Engineer: The target is an Activator of Hsp90 ATPase homolog 1-like protein from Bacteroidota, or possibly one domain of it: MADIKKKVIVDTDSEKTFRVFLQDLGNWWPKAYTWSQDQLVALKVNPIVNGFFTEIGPYGFQSDWGRITKIDDNSITFYWQIGPSRAPEPNPERASEVEISFNNENGYTKILLEHRNFSKHGTEGDTYEEMMASSEGWDYILATFVEYLLTKAP

The starting design is a 94-residue minibinder: MIVLDIYDDGEGSAEIVLYKDGFEAMRRVFKSAESRRRGPFLEIFLRFMRGYISDSPAEAREALRRLIEKARRYRGEASRIIAEIAERILREYF

Predicted starting complex, target first:
Amino acid sequence: MADIKKKVIVDTDSEKTFRVFLQDLGNWWPKAYTWSQDQLVALKVNPIVNGFFTEIGPYGFQSDWGRITKIDDNSITFYWQIGPSRAPEPNPERASEVEISFNNENGYTKILLEHRNFSKHGTEGDTYEEMMASSEGWDYILATFVEYLLTKAP
Amino acid sequence: MIVLDIYDDGEGSAEIVLYKDGFEAMRRVFKSAESRRRGPFLEIFLRFMRGYISDSPAEAREALRRLIEKARRYRGEASRIIAEIAERILREYF
Repeated sequence: MADIKKKVIVDTDSEKTFRVFLQDLGNWWPKAYTWSQDQLVALKVNPIVNGFFTEIGPYGFQSDWGRITKIDDNSITFYWQIGPSRAPEPNPERASEVEISFNNENGYTKILLEHRNFSKHGTEGDTYEEMMASSEGWDYILATFVEYLLTKAP
Repeated sequence: MIVLDIYDDGEGSAEIVLYKDGFEAMRRVFKSAESRRRGPFLEIFLRFMRGYISDSPAEAREALRRLIEKARRYRGEASRIIAEIAERILREYF
């Protein structure tokens, strides 16, 4: 399977959209798509190169989802360090890569997501890509973000 | 290779760290005052471990067995509860 490419358009400006995406990650990310689920404490992002996306659950539970490889004013690229079985894969040589950009379109924001290099996850990579490309993968995750963003009002 | 390590601080807390091929994959602190039975610790730990159990059941079993051995070297209640949880996973899922 080829890379995953998703596009979403929102009527919030790109700077705010990107900021809310990262700063409020733990407020909008679907809790069912975490190990902690209803007991999720936080999702933290350290927004620098080599910073991590980290799930924080109860009882000191911490697990890194991925490492940032590039970040600028309107985009972030990070290793996706969760394998096909949903077990963490902390070795960066076995991680796929996600790039998300927030592009200004006359007061709207075009969000572009690309998830690539699923072969790094091994023999289950194609099946994993298929699931993440489906309506239950990135489409659902991004829809949850859009719904959350609407609650923030212009 | 999956390795589960434990360190009990002697003050009612025990820290568990999971390594995959030498990289840290998960860390968790259990405080004995926070849980008594099959609470969120077991549920989240099992959800986390199921991927490794599916991928490499023999390695997951051995990591859990060694975690029990390491936990039993401590005298604290936190480590005792962790050993009981790991024993339960071994009985129910292997």

Where do they meet?

Analyst: The binder's third strand runs along the target's Y59 to S63, joined by backbone hydrogen bonds. Its first helix covers target W35 and F61 and reaches the loop running from target S85 to R94. These structures and all the outcomes are computed predictions, with no binding measurements behind them.

Engineer: Binder A25 makes a backbone hydrogen bond to target S63 and rests against P90. What does the mutation A25Y do?

Analyst: The candidate ranks far worse, and the model finds no reliable binding pose. A tyrosine ring probably cannot fit where a methyl group sits against the target loop. The starting design remains the baseline.

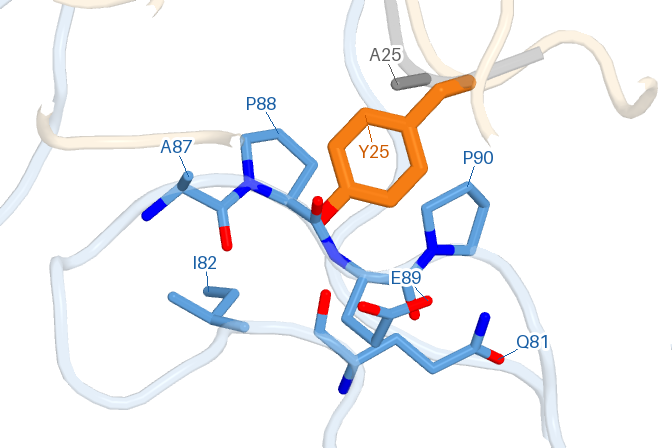
A25Y near target Q81, I82 and A87 to P90, with the old side chain gray, the new one orange and the target blue. Here and below, any dashes link polar atoms that lie close in one sampled model; the text counts only contacts that most of the models share.

Engineer: On the same strand, R28 lies against target Y59 and F61. What about R28Q?

Analyst: It ranks better and becomes the baseline. Glutamine keeps contact with both rings, while binder I44 shifts from target S36 toward Y59 and binder E34 eases away from Y59. This aromatic patch may prefer an uncharged neighbor.

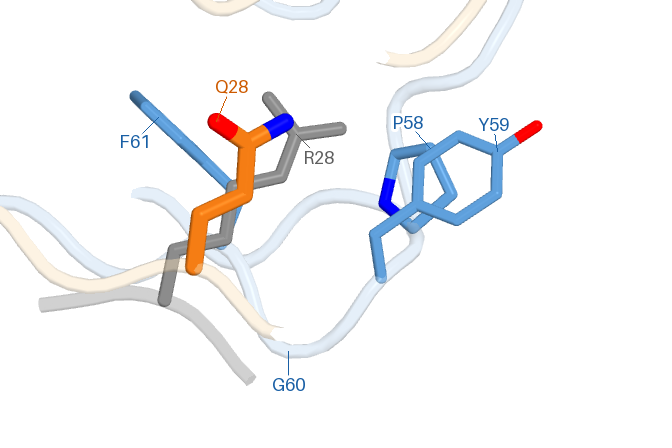
R28Q beside target P58, Y59, G60 and F61.

Engineer: Binder K20 forms a salt bridge with target E89 and touches P90. How does K20R fare?

Analyst: Predicted binding is essentially unchanged, so the baseline keeps lysine. Arginine preserves those contacts and adds a hydrogen bond to the backbone of target P88. It also sits near the positive target R94, which may offset the gain.

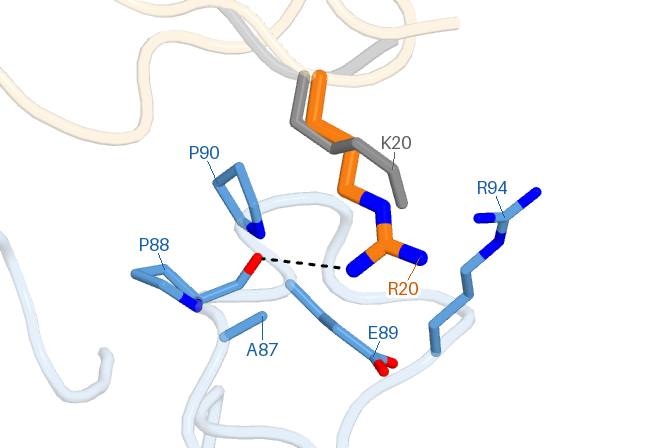
K20R with target A87 to P90 and R94.

Engineer: Suppose K20R comes with Q28R, F48Y and Y52F. Binder F48 nestles against target W35, F61 and P88, while Y52 touches A87 and P88 and hydrogen-bonds to the P88 backbone.

Analyst: That candidate ranks far worse and is dropped. Y48 adds contact with target S63, but F52 lacks the hydrogen bond, R28 misses Y59, and binder V29 loses its backbone bond to Y59. Undoing R28Q and weakening the strand pairing may both contribute, though no single mutation can be blamed.

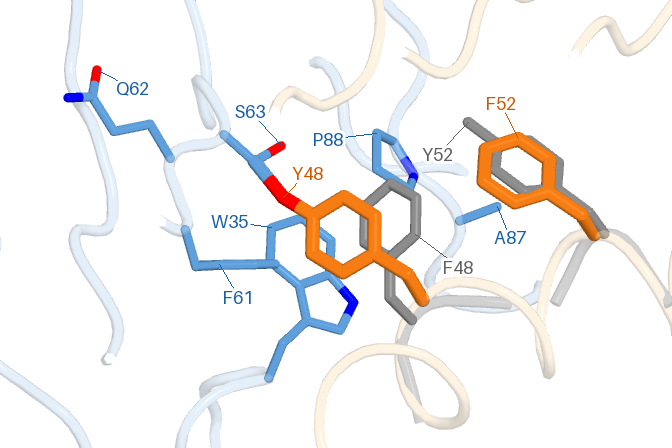
F48Y and Y52F among target W35, F61 to S63, A87 and P88.

Engineer: Binder M26 leans on target F61. What happens with M26L?

Analyst: It ranks about the same, and methionine stays. Leucine reaches target S63 and P88 as well as F61, to no evident benefit. Either hydrophobic side chain seems adequate to cover the ring.

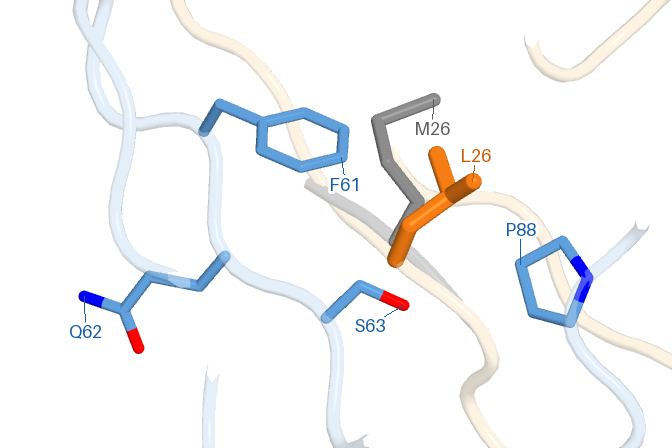
M26L next to target F61 to S63 and P88.

Engineer: In this baseline, A25 bonds to target S63 and touches P88. And A25L?

Analyst: Leucine is predicted to diminish binding sharply, with no dependable pose, so alanine stays. As with tyrosine, the likely trouble is bulk: a larger side chain could push the strand away from its partner.

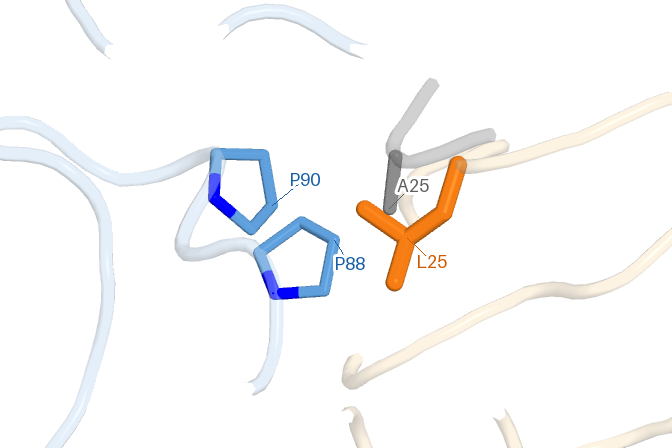
A25L facing target P88 and P90.

Engineer: Take A25L together with E34L, F48I and D55N. Binder E34 only grazes target Y59, F48 sits against W35, F61 and P88, and D55 hydrogen-bonds to S85.

Analyst: Predicted binding is greatly reduced, and the candidate is discarded without a credible pose. A25L does that alone, so this says little about the other mutations.

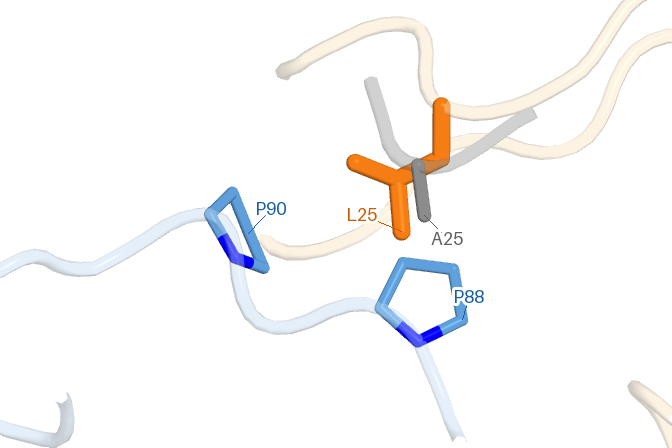
A25L, one of this candidate's mutations, with target P88 and P90.

Engineer: Binder Q28 contacts target Y59 and F61. What does Q28K give?

Analyst: It ranks worse, so glutamine remains. Lysine gains a hydrogen bond to the backbone of target P58 and keeps F61, but loses Y59. With both lysine and arginine trailing glutamine, positive charge seems a poor match here.

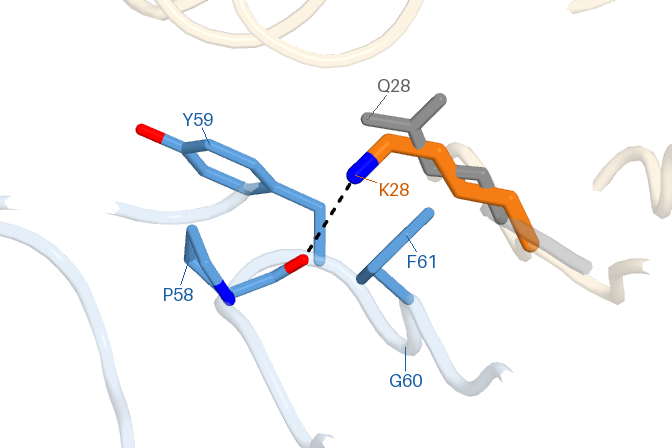
Q28K alongside target P58 to F61.

Engineer: Binder E24, on the third strand, just brushes target P90. How about E24Q?

Analyst: This mutation is predicted to boost binding and joins the baseline. Glutamine is just as peripheral, but binder R27 gains a hydrogen bond to the backbone of target G60. Removing the negative charge may help indirectly; the local contacts offer no explanation.

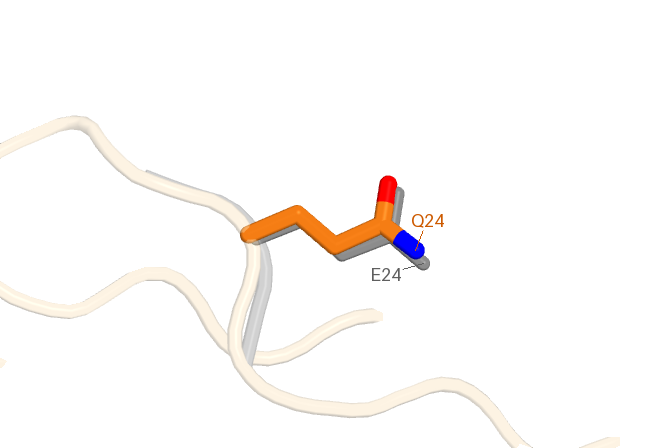
E24Q, with no target residue near enough to be drawn.

Engineer: Consider A25L with P40I, I44D and R47Q. Binder A25 adjoins target S63, P88 and P90. On the helix, P40 touches target Y59, I44 covers P58, Y59 and F61, and R47 lies along W35 and Q37, bonding to the W35 backbone.

Analyst: The candidate ranks far worse, has no trustworthy pose and is set aside. Aspartate would put a charge against a hydrophobic patch, but A25L could account for the result by itself.

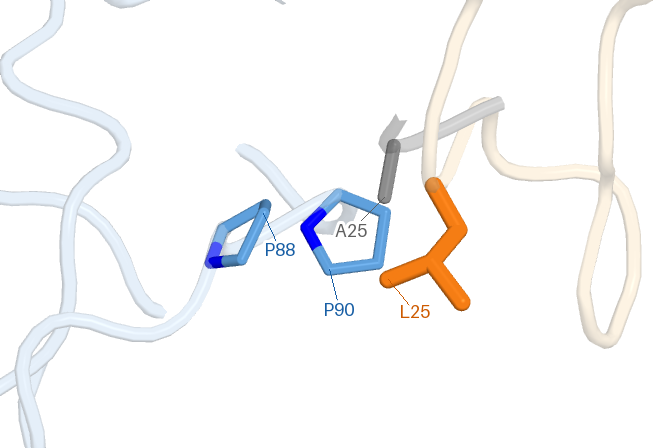
The A25L mutation from this set, near target P88 and P90.

Engineer: Binder Q24 has only that faint contact with target P90. What comes of Q24V?

Analyst: Predicted binding is severely reduced and no convincing pose emerges, so Q24 stays. The contacts do not explain it, and valine normally suits strands. The position may need a longer, polar side chain, as glutamate and glutamine both provide.

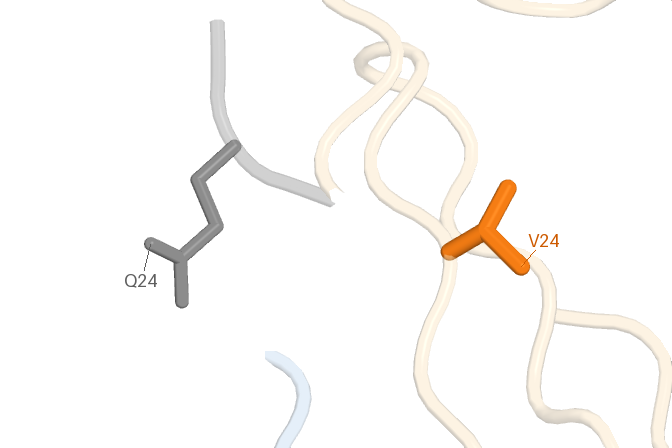
Q24V, with no target residue within drawing range.

Engineer: In the helix, binder G51 scarcely meets target S85 and A87. What is the effect of G51P?

Analyst: It ranks far worse, and the baseline keeps glycine. Proline does settle against target S85, R86 and A87. However, it lacks a backbone NH and restricts the helix, which may cost more than those contacts return in this setting.

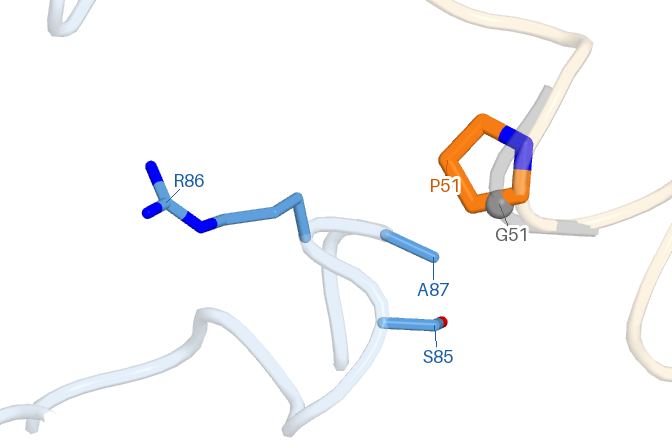
G51P beside target S85, R86 and A87.

Engineer: Now combine K20R, Q28L, G51P and Y52L. In this baseline, K20 meets target E89 and P90, Q28 touches just F61, G51 skims S85 and A87, and Y52 rests on A87 and P88 with its hydrogen bond.

Analyst: Predicted binding is improved, and all four mutations enter the baseline. R20 keeps the salt bridge and bonds to the target P88 backbone, and L28 spans Y59 and F61. P51 lies against S85 to A87, while L52 holds A87 and P88 without the hydrogen bond. Binder I44 also trades target Y59 for W35.

Proline makes the same contacts as it does alone, so its context seems to matter. Perhaps the smaller L52 lets the helix accommodate it, or L28 compensates with hydrophobic packing. The credit cannot be divided among them.

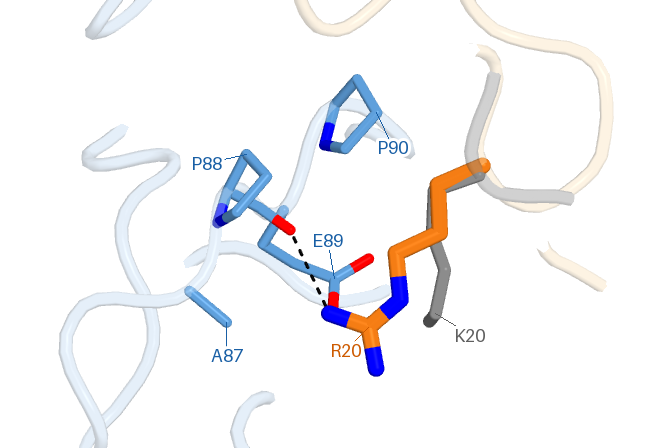
K20R, one mutation of this combination, with target A87 to P90.

Engineer: Binder P40 sits against target Y59. What about P40R?

Analyst: Predicted binding is about unchanged, so proline is retained. Arginine also lies on Y59, and binder R20 now sits near the like-charged target R94. Either side chain apparently supplies enough surface for the ring.

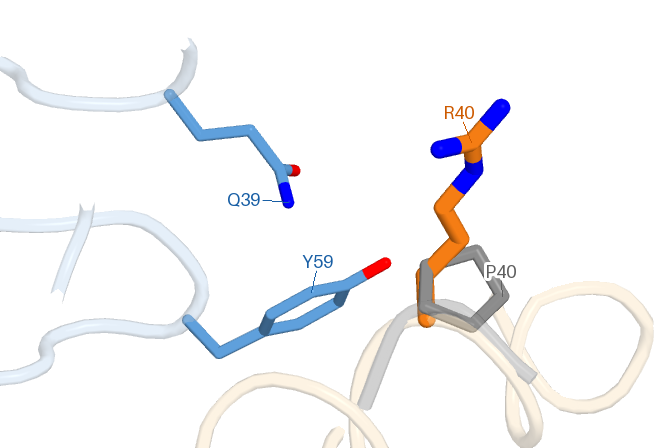
P40R near target Q39 and Y59.

Engineer: What about R20P, F23A, R47E and F48Y together? Binder R20 engages target P88 to P90, F23 covers P90 to P92, R47 contacts W35 and Q37, and F48 touches W35, F61 and P88.

Analyst: They are predicted to diminish binding drastically, leaving no reliable pose, and none is kept. The set removes a salt bridge partner, strips away a ring, reverses a charge and adds a hydroxyl in a hydrophobic spot. Any of these could contribute.

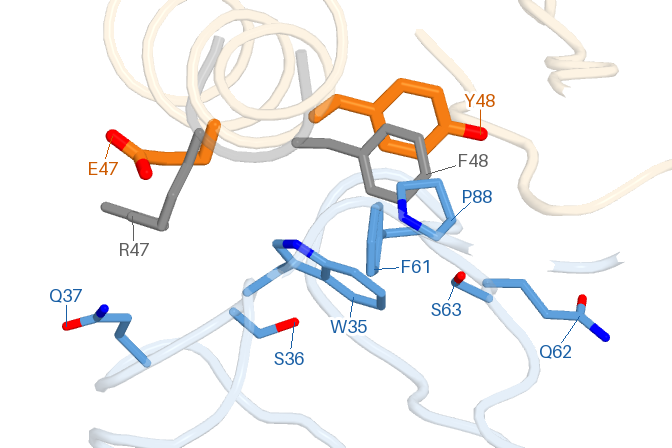
F48Y and R47E with target W35 to Q37, F61 to S63 and P88.

Engineer: Binder R27 pairs backbone to backbone with target Q62 and hydrogen-bonds to the G60 backbone. How does R27L do?

Analyst: It ranks far worse, with no well-defined pose, so arginine stays. Leucine could in principle keep the backbone pairing, which suggests that the long, polar side chain itself matters.

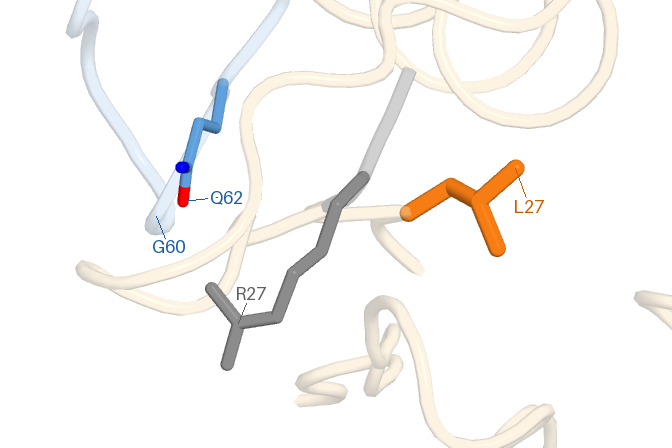
R27L next to target G60 and Q62.

Engineer: Which design comes out best overall?

Analyst: The one carrying K20R, E24Q, R28L, G51P and Y52L. It ranks far better than the start, and its interface is predicted with confidence: MIVLDIYDDGEGSAEIVLYRDGFQAMRLVFKSAESRRRGPFLEIFLRFMRPLISDSPAEAREALRRLIEKARRYRGEASRIIAEIAERILREYF

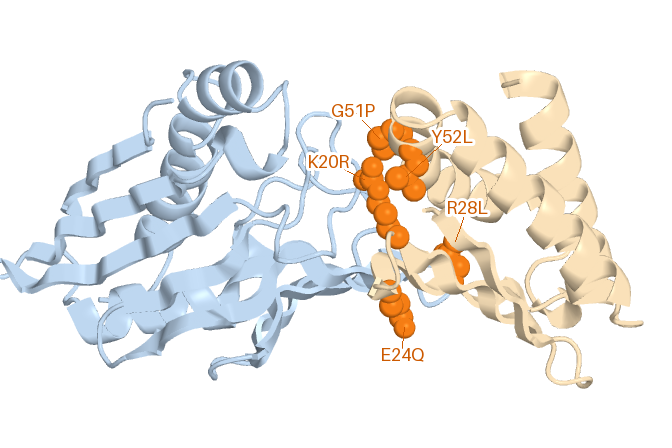
The final complex, with the target pale blue, the binder pale orange and side chains that differ from the start shown as orange spheres.

Engineer: So what does this target want from a binder?

Analyst: The predictions favor a strand that hydrogen-bonds to target Y59, Q62 and S63 through binder positions 29, 27 and 25. Along it, they favor a small alanine at 25, arginine at 27, glutamine at 24, methionine or leucine at 26, and an uncharged residue at 28 over target Y59 and F61.

In the best model, hydrophobic I44 and F48 cover target W35 and F61, with R47 bonding to the W35 backbone, although none of these is varied alone. The target loop takes a positive residue at binder 20 for E89, the ring of F23 over P90 to P92, and a hydrogen bond from D55 to S85. P51 and L52 also fit there, but are supported only in combination with R20 and L28.

The predictions disfavor bulk at 25, positive charge at 28, valine at 24, leucine at 27 and proline introduced alone at 51. Extra contacts by themselves do not ensure better predicted binding.